Researcher: The target is a DUF4087 domain-containing protein from Gammaproteobacteria, or possibly one domain of it: MRYLILGLLCTLAFSAMSAEKRCGWLVNPTPANLWLIDGTGTWTISIQGTGFIDEDSMDKMPTIDEKEFVRTNGNYGFSCVCLVVRVDKEKSSIRNIYGGEQLLLKQCLEDPQIHNKMPFPQIHNEMPLR

The starting binder is a nanobody, numbered sequentially along its chain: QVQLVESGGGLVQPGGSLRLSCAASGSVSSIYTMGWYRQAPGEQRESVASMLGPDGAQYADSVKGRFTISRDNAKNTVALQMNSLKPEDTAVYYCHALDNIRGSFLRYWGQGTQVTVSS

The predicted pose of the binder on its target:
Amino acid sequence: MRYLILGLLCTLAFSAMSAEKRCGWLVNPTPANLWLIDGTGTWTISIQGTGFIDEDSMDKMPTIDEKEFVRTNGNYGFSCVCLVVRVDKEKSSIRNIYGGEQLLLKQCLEDPQIHNKMPFPQIHNEMPLR
Amino acid sequence: QVQLVESGGGLVQPGGSLRLSCAASGSVSSIYTMGWYRQAPGEQRESVASMLGPDGAQYADSVKGRFTISRDNAKNTVALQMNSLKPEDTAVYYCHALDNIRGSFLRYWGQGTQVTVSS
């Protein structure tokens, strides 16, 4: 019985270190302002002048295909992604990014948890769909 | 596109100093990070110093207190002042920049400048 209790404590500590996959709208409306909107909330990656993510996480961001990217301002706008991350729930921010992939825009548009959270909803009719 | 040009490398005695400079040109308004990496023969490229936002100078432990990074955002330049140089600082030093566009980051590298610390 004593060894089972110790085993449980080890598994709890290990679980607190796990990364998690989060999918939704990746929003980059202007330089250095970047966040993820998923089914549970808005998760800051960078705010110009006050917050930033580390260089290792920056290197793990997926390459974004322009055909599945909605432009709102030059090279800025939004796309649909999944990222493997650790979050800070109290700050509503991403602490680390371990990887990710771009999704088709329609994957976010058809997801019942995130489709109503699209940024810039007035441009819905101009979005490329596959 | 961003182009990076380094200058200031060379041969120096142990205990000496060098100042590296890097100028960015092209589409520079979206550059998020500038800094320096180095690579010695047979080694992996490693971070030396970076400027992350307005307050975010970071240094490798092996250079802390000897190297100082500075950035002039108006000129889009980054410099590395290297003091108290040691033979183990011998490497090719690369300027780098991270550009934030389309929800991601693109890393650019300079061509590298050789630093040799030798008696």

Where does it sit?

Modeller: Complexes and binding outcomes here are all computed, not measured. The binder covers a target helix carrying E55, D56, M58 and D59, plus nearby strands and loops. Binder Y32, L98 and F105 gather around target M58, and binder L52 lies against target F52. Binder Y37 and S50 hydrogen-bond to target E55, while binder R102 and R107 form salt bridges with target E66 and D59, respectively.

Researcher: What does I101->L + F105->Y do in CDR3?

Modeller: Predicted affinity falls sharply. Binder I101 only grazes the target, but F105 packs against target L34, M58 and M61. A hydroxyl may suit that greasy patch poorly, though the variant has no reliable pose and either mutation could be responsible.

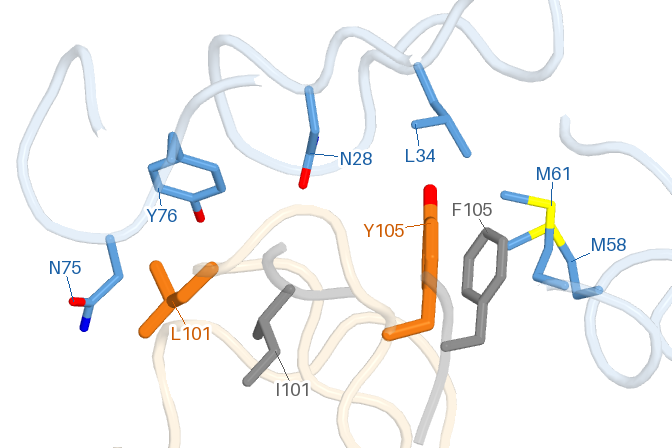
I101->L + F105->Y near target N28, L34, M58 and M61, with old side chains gray, new ones orange and target residues blue. Throughout, dashed lines are the polar contacts of just the one model drawn; only those that persist from model to model count as bonds in the text.

Researcher: And Y32->V + G103->E?

Modeller: The pair is predicted to weaken binding greatly. In CDR1, Y32 hydrogen-bonds to target S46 and rests on target A32 and M58. Valine is shorter and has no hydroxyl. In CDR3, G103 bonds through its backbone to target N28, where glutamate might crowd it. No dependable pose emerges to test either idea.

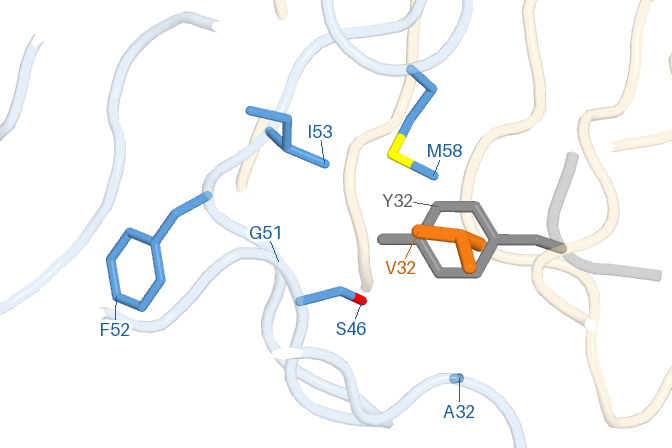
Y32->V near target A32, S46 and M58.

Researcher: What about L98->G?

Modeller: Predicted affinity drops steeply, and the pose becomes uncertain. This CDR3 leucine lies against target E55 and M58. Glycine removes that packing surface and may loosen the loop.

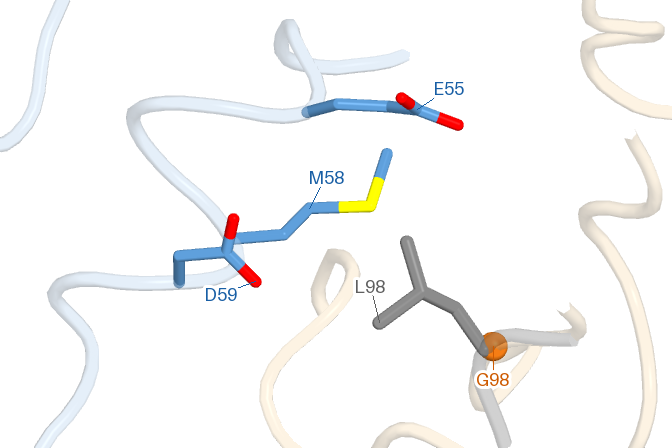
L98->G laid onto the earlier pose, by target E55, M58 and D59.

Researcher: How does F105->M fare?

Modeller: It is predicted to weaken binding substantially. Methionine is hydrophobic, but its flexible chain probably cannot replace a broad ring against target L34, M58 and M61. The new contacts remain unresolved.

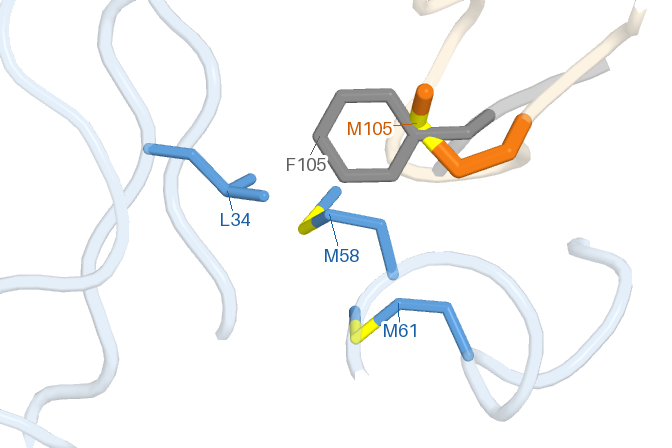
F105->M beside target L34, M58 and M61.

Researcher: And F105->L?

Modeller: Predicted affinity falls a long way, without a trustworthy pose. Leucine is smaller than phenylalanine and not flat, so it may underfill the same patch.

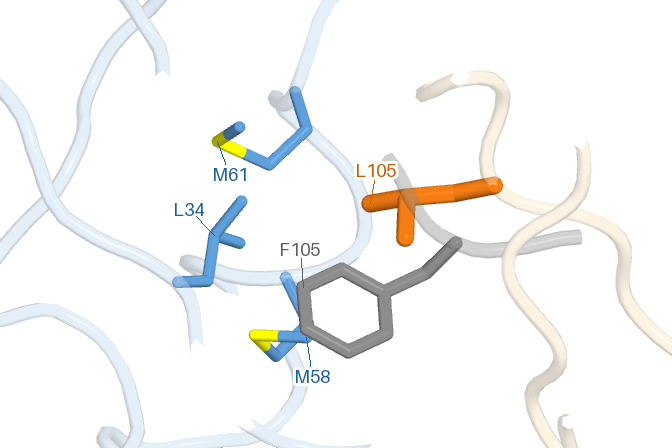
F105->L near target L34, M58 and M61.

Researcher: What happens with S104->R?

Modeller: Predicted affinity falls. This CDR3 serine hydrogen-bonds to the backbone of target P62. Long arginine may not fit where a short hydroxyl does, but its placement is uncertain.

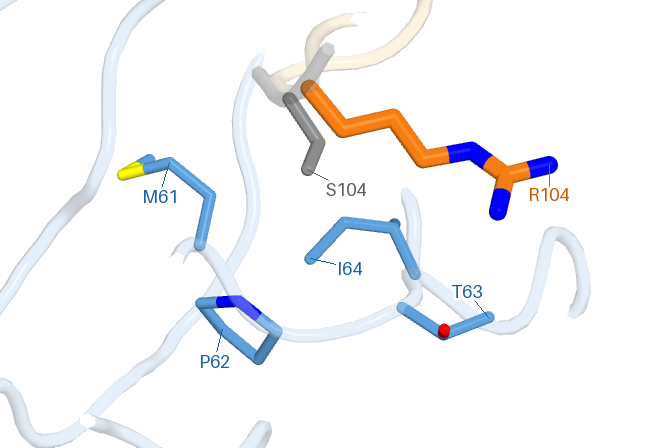
S104->R by target M61, P62, T63 and I64.

Researcher: What of F105->I?

Modeller: That is predicted to weaken binding, and no settled pose appears. With methionine and leucine also losing, hydrophobicity alone seems insufficient against target L34, M58 and M61. Ring shape probably matters.

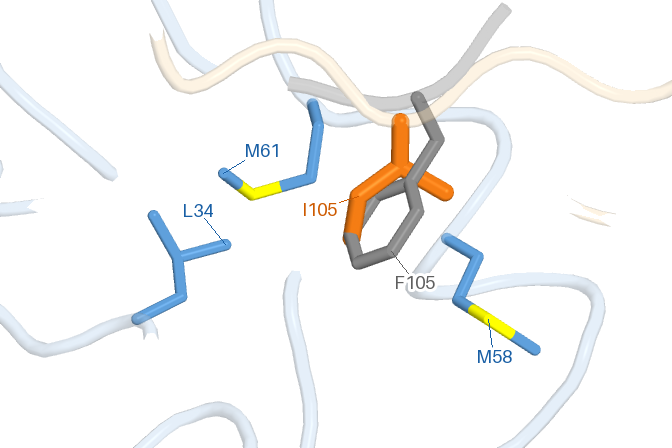
F105->I with target L34, M58 and M61.

Researcher: How about G56->N + L106->E?

Modeller: Predicted affinity rises, making this the best design so far, and both mutations carry forward. In CDR2, G56 has no lasting contact, whereas asparagine reaches target F52. CDR3 position 106 makes no consistent contact before or after. The added packing may help, but neither mutation is tested alone.

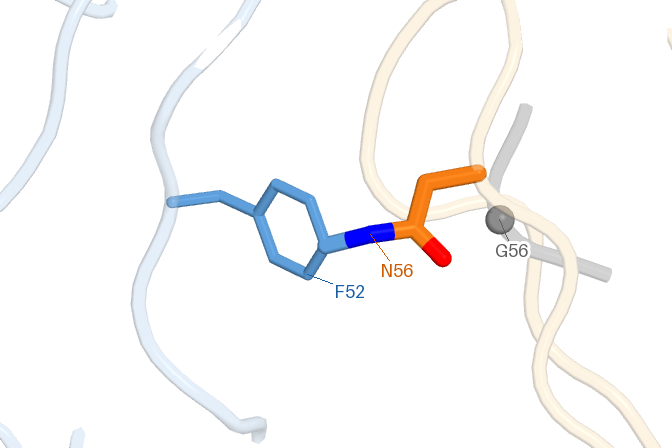
G56->N beside target F52.

Researcher: On that background, what does F105->L + R107->Y do?

Modeller: It is predicted to weaken binding severely, leaving no credible pose. The binder loses its ring against target L34, M58 and M61, and the CDR3 charge that pairs with target D59. F105->L is already costly alone, so the tyrosine's share is unclear.

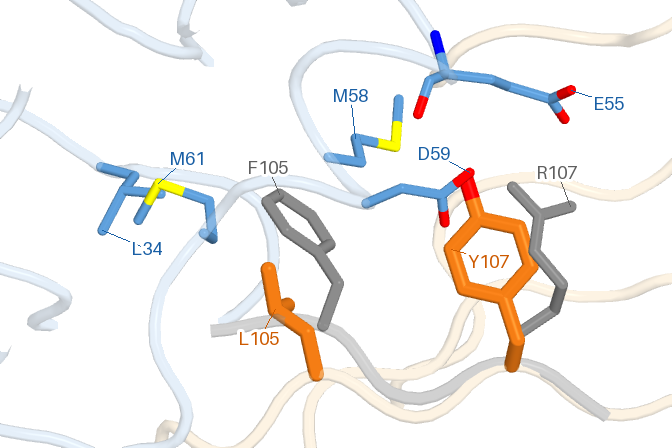
F105->L + R107->Y laid onto the earlier pose, near target L34, M58, D59 and M61.

Researcher: And P54->D, in CDR2?

Modeller: Predicted affinity declines. Proline just brushes target G49, and aspartate makes no stable contact. So small a difference explains little, though proline's rigidity may help shape the loop.

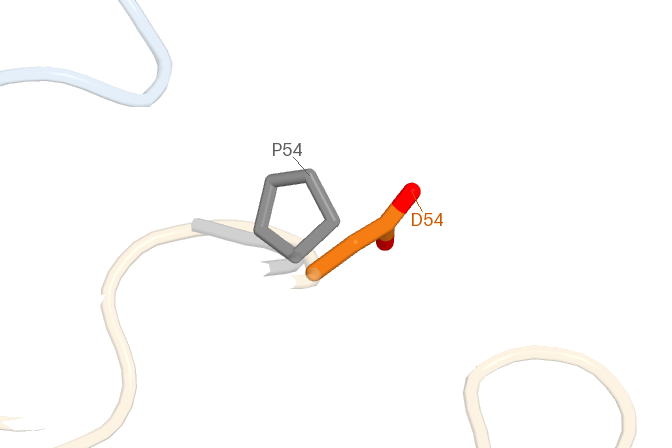
P54->D, with the old binder laid onto the new pose and no target residue close enough to draw.

Researcher: What does D99->L do?

Modeller: Predicted affinity rises sharply, and this becomes the best design so far. Neither side chain at this CDR3 position holds a target contact, but the pose shifts. Binder T33 gains packing on target F52 and a hydrogen bond to target E55. Binder Y37 trades its hydrogen bond to that glutamate for packing, and binder Y32 loses its packing on target A32 and S46. The effect seems indirect, perhaps from reshaping the loop or removing a negative charge near an acidic surface.

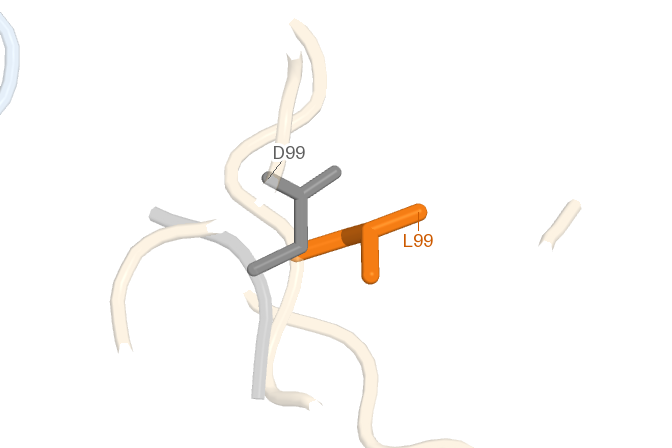
D99->L, with no target residue near enough to be drawn.

Researcher: With L99 in place, what about T33->S + L52->A?

Modeller: The pair is predicted to weaken binding. In CDR1, serine keeps the hydrogen bond to target E55 but loses threonine's packing on target F52 and E55. In CDR2, alanine still meets target F52 but no longer reaches target A32. Lost packing plausibly outweighs a new contact between binder N56 and target G51.

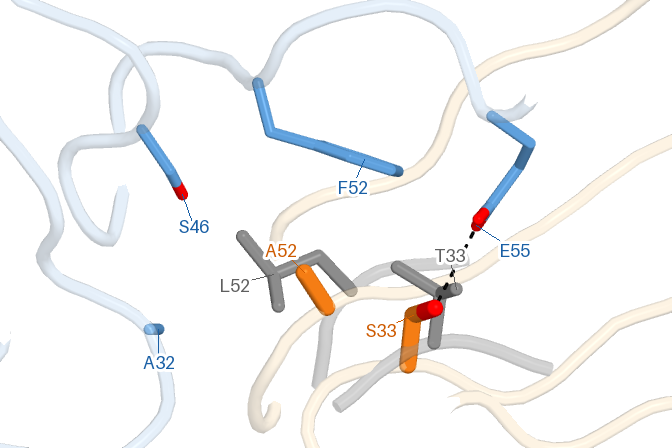
T33->S + L52->A near target A32, F52 and E55.

Researcher: And S50->N + S104->G?

Modeller: Predicted affinity falls markedly. At CDR2 position 50, asparagine still hydrogen-bonds to target E55 but loses serine's packing there. Binder S104 bonds to the backbone of target I64 in the best design so far, and glycine gives that up. The pose also moves, costing binder T33 its contacts with target F52 and E55. Either mutation could be the cause.

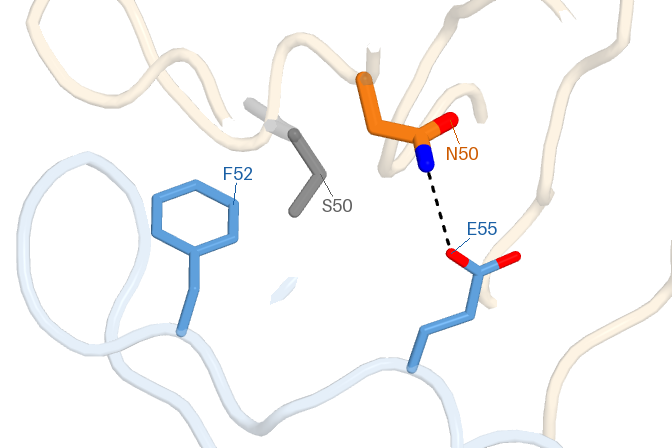
S50->N by target F52 and E55.

Researcher: What comes of G103->L + F105->L?

Modeller: Binding is predicted to weaken greatly. Binder G103 makes only glancing contacts, while leucine there packs widely, including on target L26, N28, I64 and F69. However, the pose shifts, and binder L105 retains only target M58, losing L34 and M61. The added contacts apparently cannot make up for the ring, although L103 may itself be disruptive.

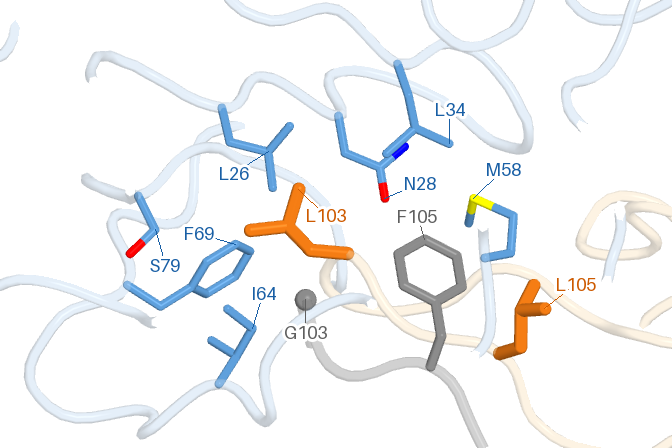
G103->L + F105->L among target L26, N28, L34, M58, I64 and F69.

Researcher: How does T33->P + L98->K fare?

Modeller: Predicted affinity drops heavily. Lysine keeps leucine's contact with target M58 and adds salt bridges to target E55 and D59. Proline packs on target F52 and M58 but cannot supply threonine's hydrogen bond to target E55. In the shifted pose, binder Y32 loses target S46 and M58. New salt bridges need not pay for a disturbed fit, especially as charged groups must shed water to pair.

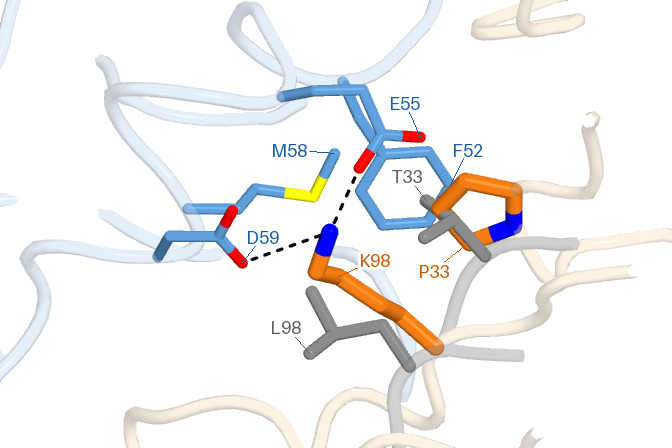
T33->P + L98->K near target F52, E55, M58 and D59.

Researcher: And Y32->F + S50->G?

Modeller: This is predicted to weaken binding considerably. Phenylalanine keeps the contact with target M58 and adds target P31 and L34, but loses the hydrogen bond to target S46. Glycine gives up serine's bond and packing with target E55. Both mutations remove a bonding hydroxyl, and their costs cannot be separated.

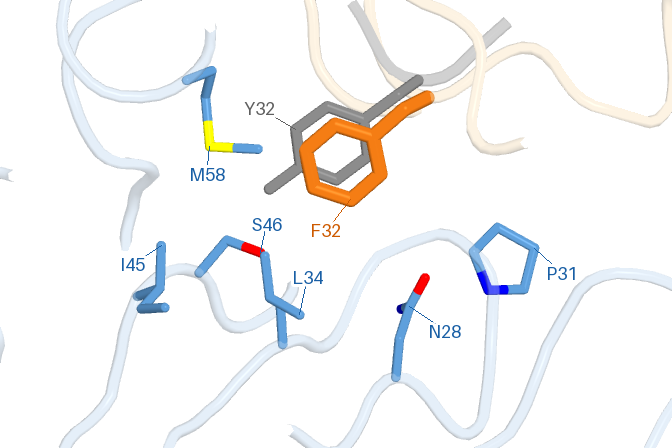
Y32->F near target P31, L34, S46 and M58.

Researcher: What about S30->T, in CDR1?

Modeller: Predicted affinity goes down. Serine skims target N75, and threonine skims target Y76 as well, which hardly explains it. Elsewhere, binder T33 and Y37 lose packing on target E55, and Y37 switches its hydrogen bond from target D56 to E55. The extra methyl may nudge the fit.

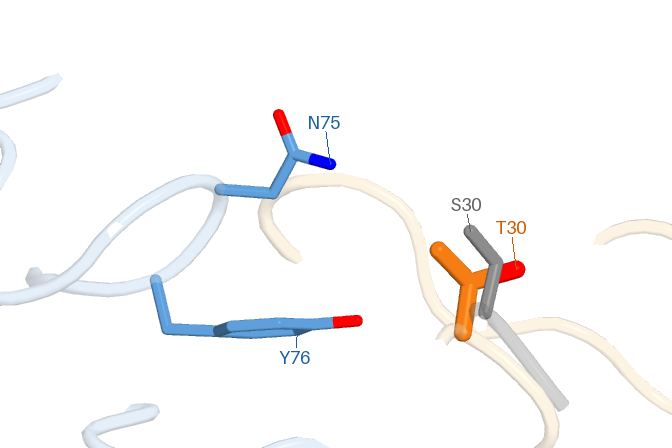
S30->T beside target N75 and Y76.

Researcher: And R107->H?

Modeller: Predicted affinity plunges, and no convincing pose remains. Binder R107 forms salt bridges with target E55 and D59, and also packs on that glutamate and hydrogen-bonds to its backbone. Histidine, shorter and mostly neutral, probably cannot do the same.

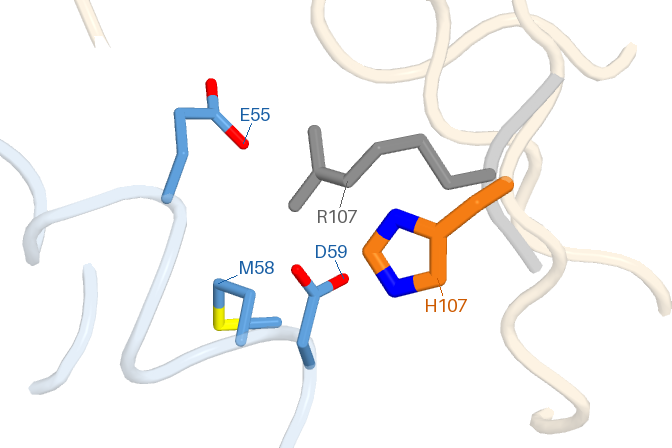
R107->H laid onto the earlier pose, by target E55, M58 and D59.

Researcher: Which design is best overall?

Modeller: The one with G56->N + D99->L + L106->E, which has a confidently modelled interface and far higher predicted affinity than the start: QVQLVESGGGLVQPGGSLRLSCAASGSVSSIYTMGWYRQAPGEQRESVASMLGPDNAQYADSVKGRFTISRDNAKNTVALQMNSLKPEDTAVYYCHALLNIRGSFERYWGQGTQVTVSS

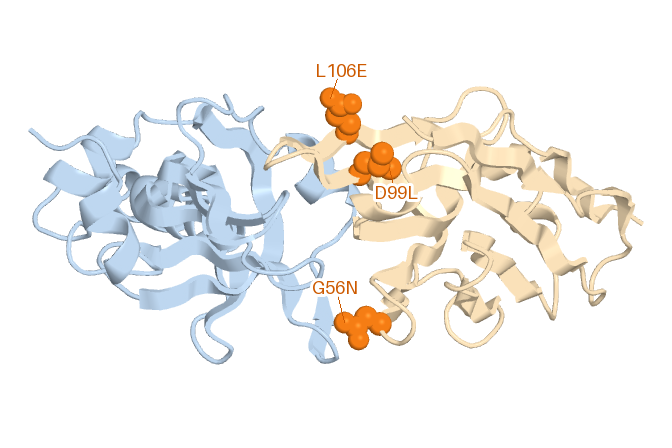
The whole final complex, with the target pale blue, the binder pale orange and side chains that differ from the start as orange spheres.

Researcher: What does this target want from a binder?

Modeller: The predictions favor phenylalanine at binder position 105 against target L34, M58 and M61, with L98 and Y32 also covering that methionine. On the acidic helix, they favor binder R107 for target E55 and D59, and hydroxyls at binder T33, S50 and Y37 for target E55 and D56. Binder T33, L52, N56 and Q58 surround target F52, although Q58 is untested, as is the salt bridge from binder R102 to target E66.

They also favor a small serine at binder position 104, and leucine over aspartate at 99, even without direct contact. They argue against swapping the ring at 105 for an aliphatic chain, shortening R107, stripping L98 or removing bonding hydroxyls, though evidence on the hydroxyls comes mostly from paired mutations. Extra contacts are a poor bargain when these anchors are lost.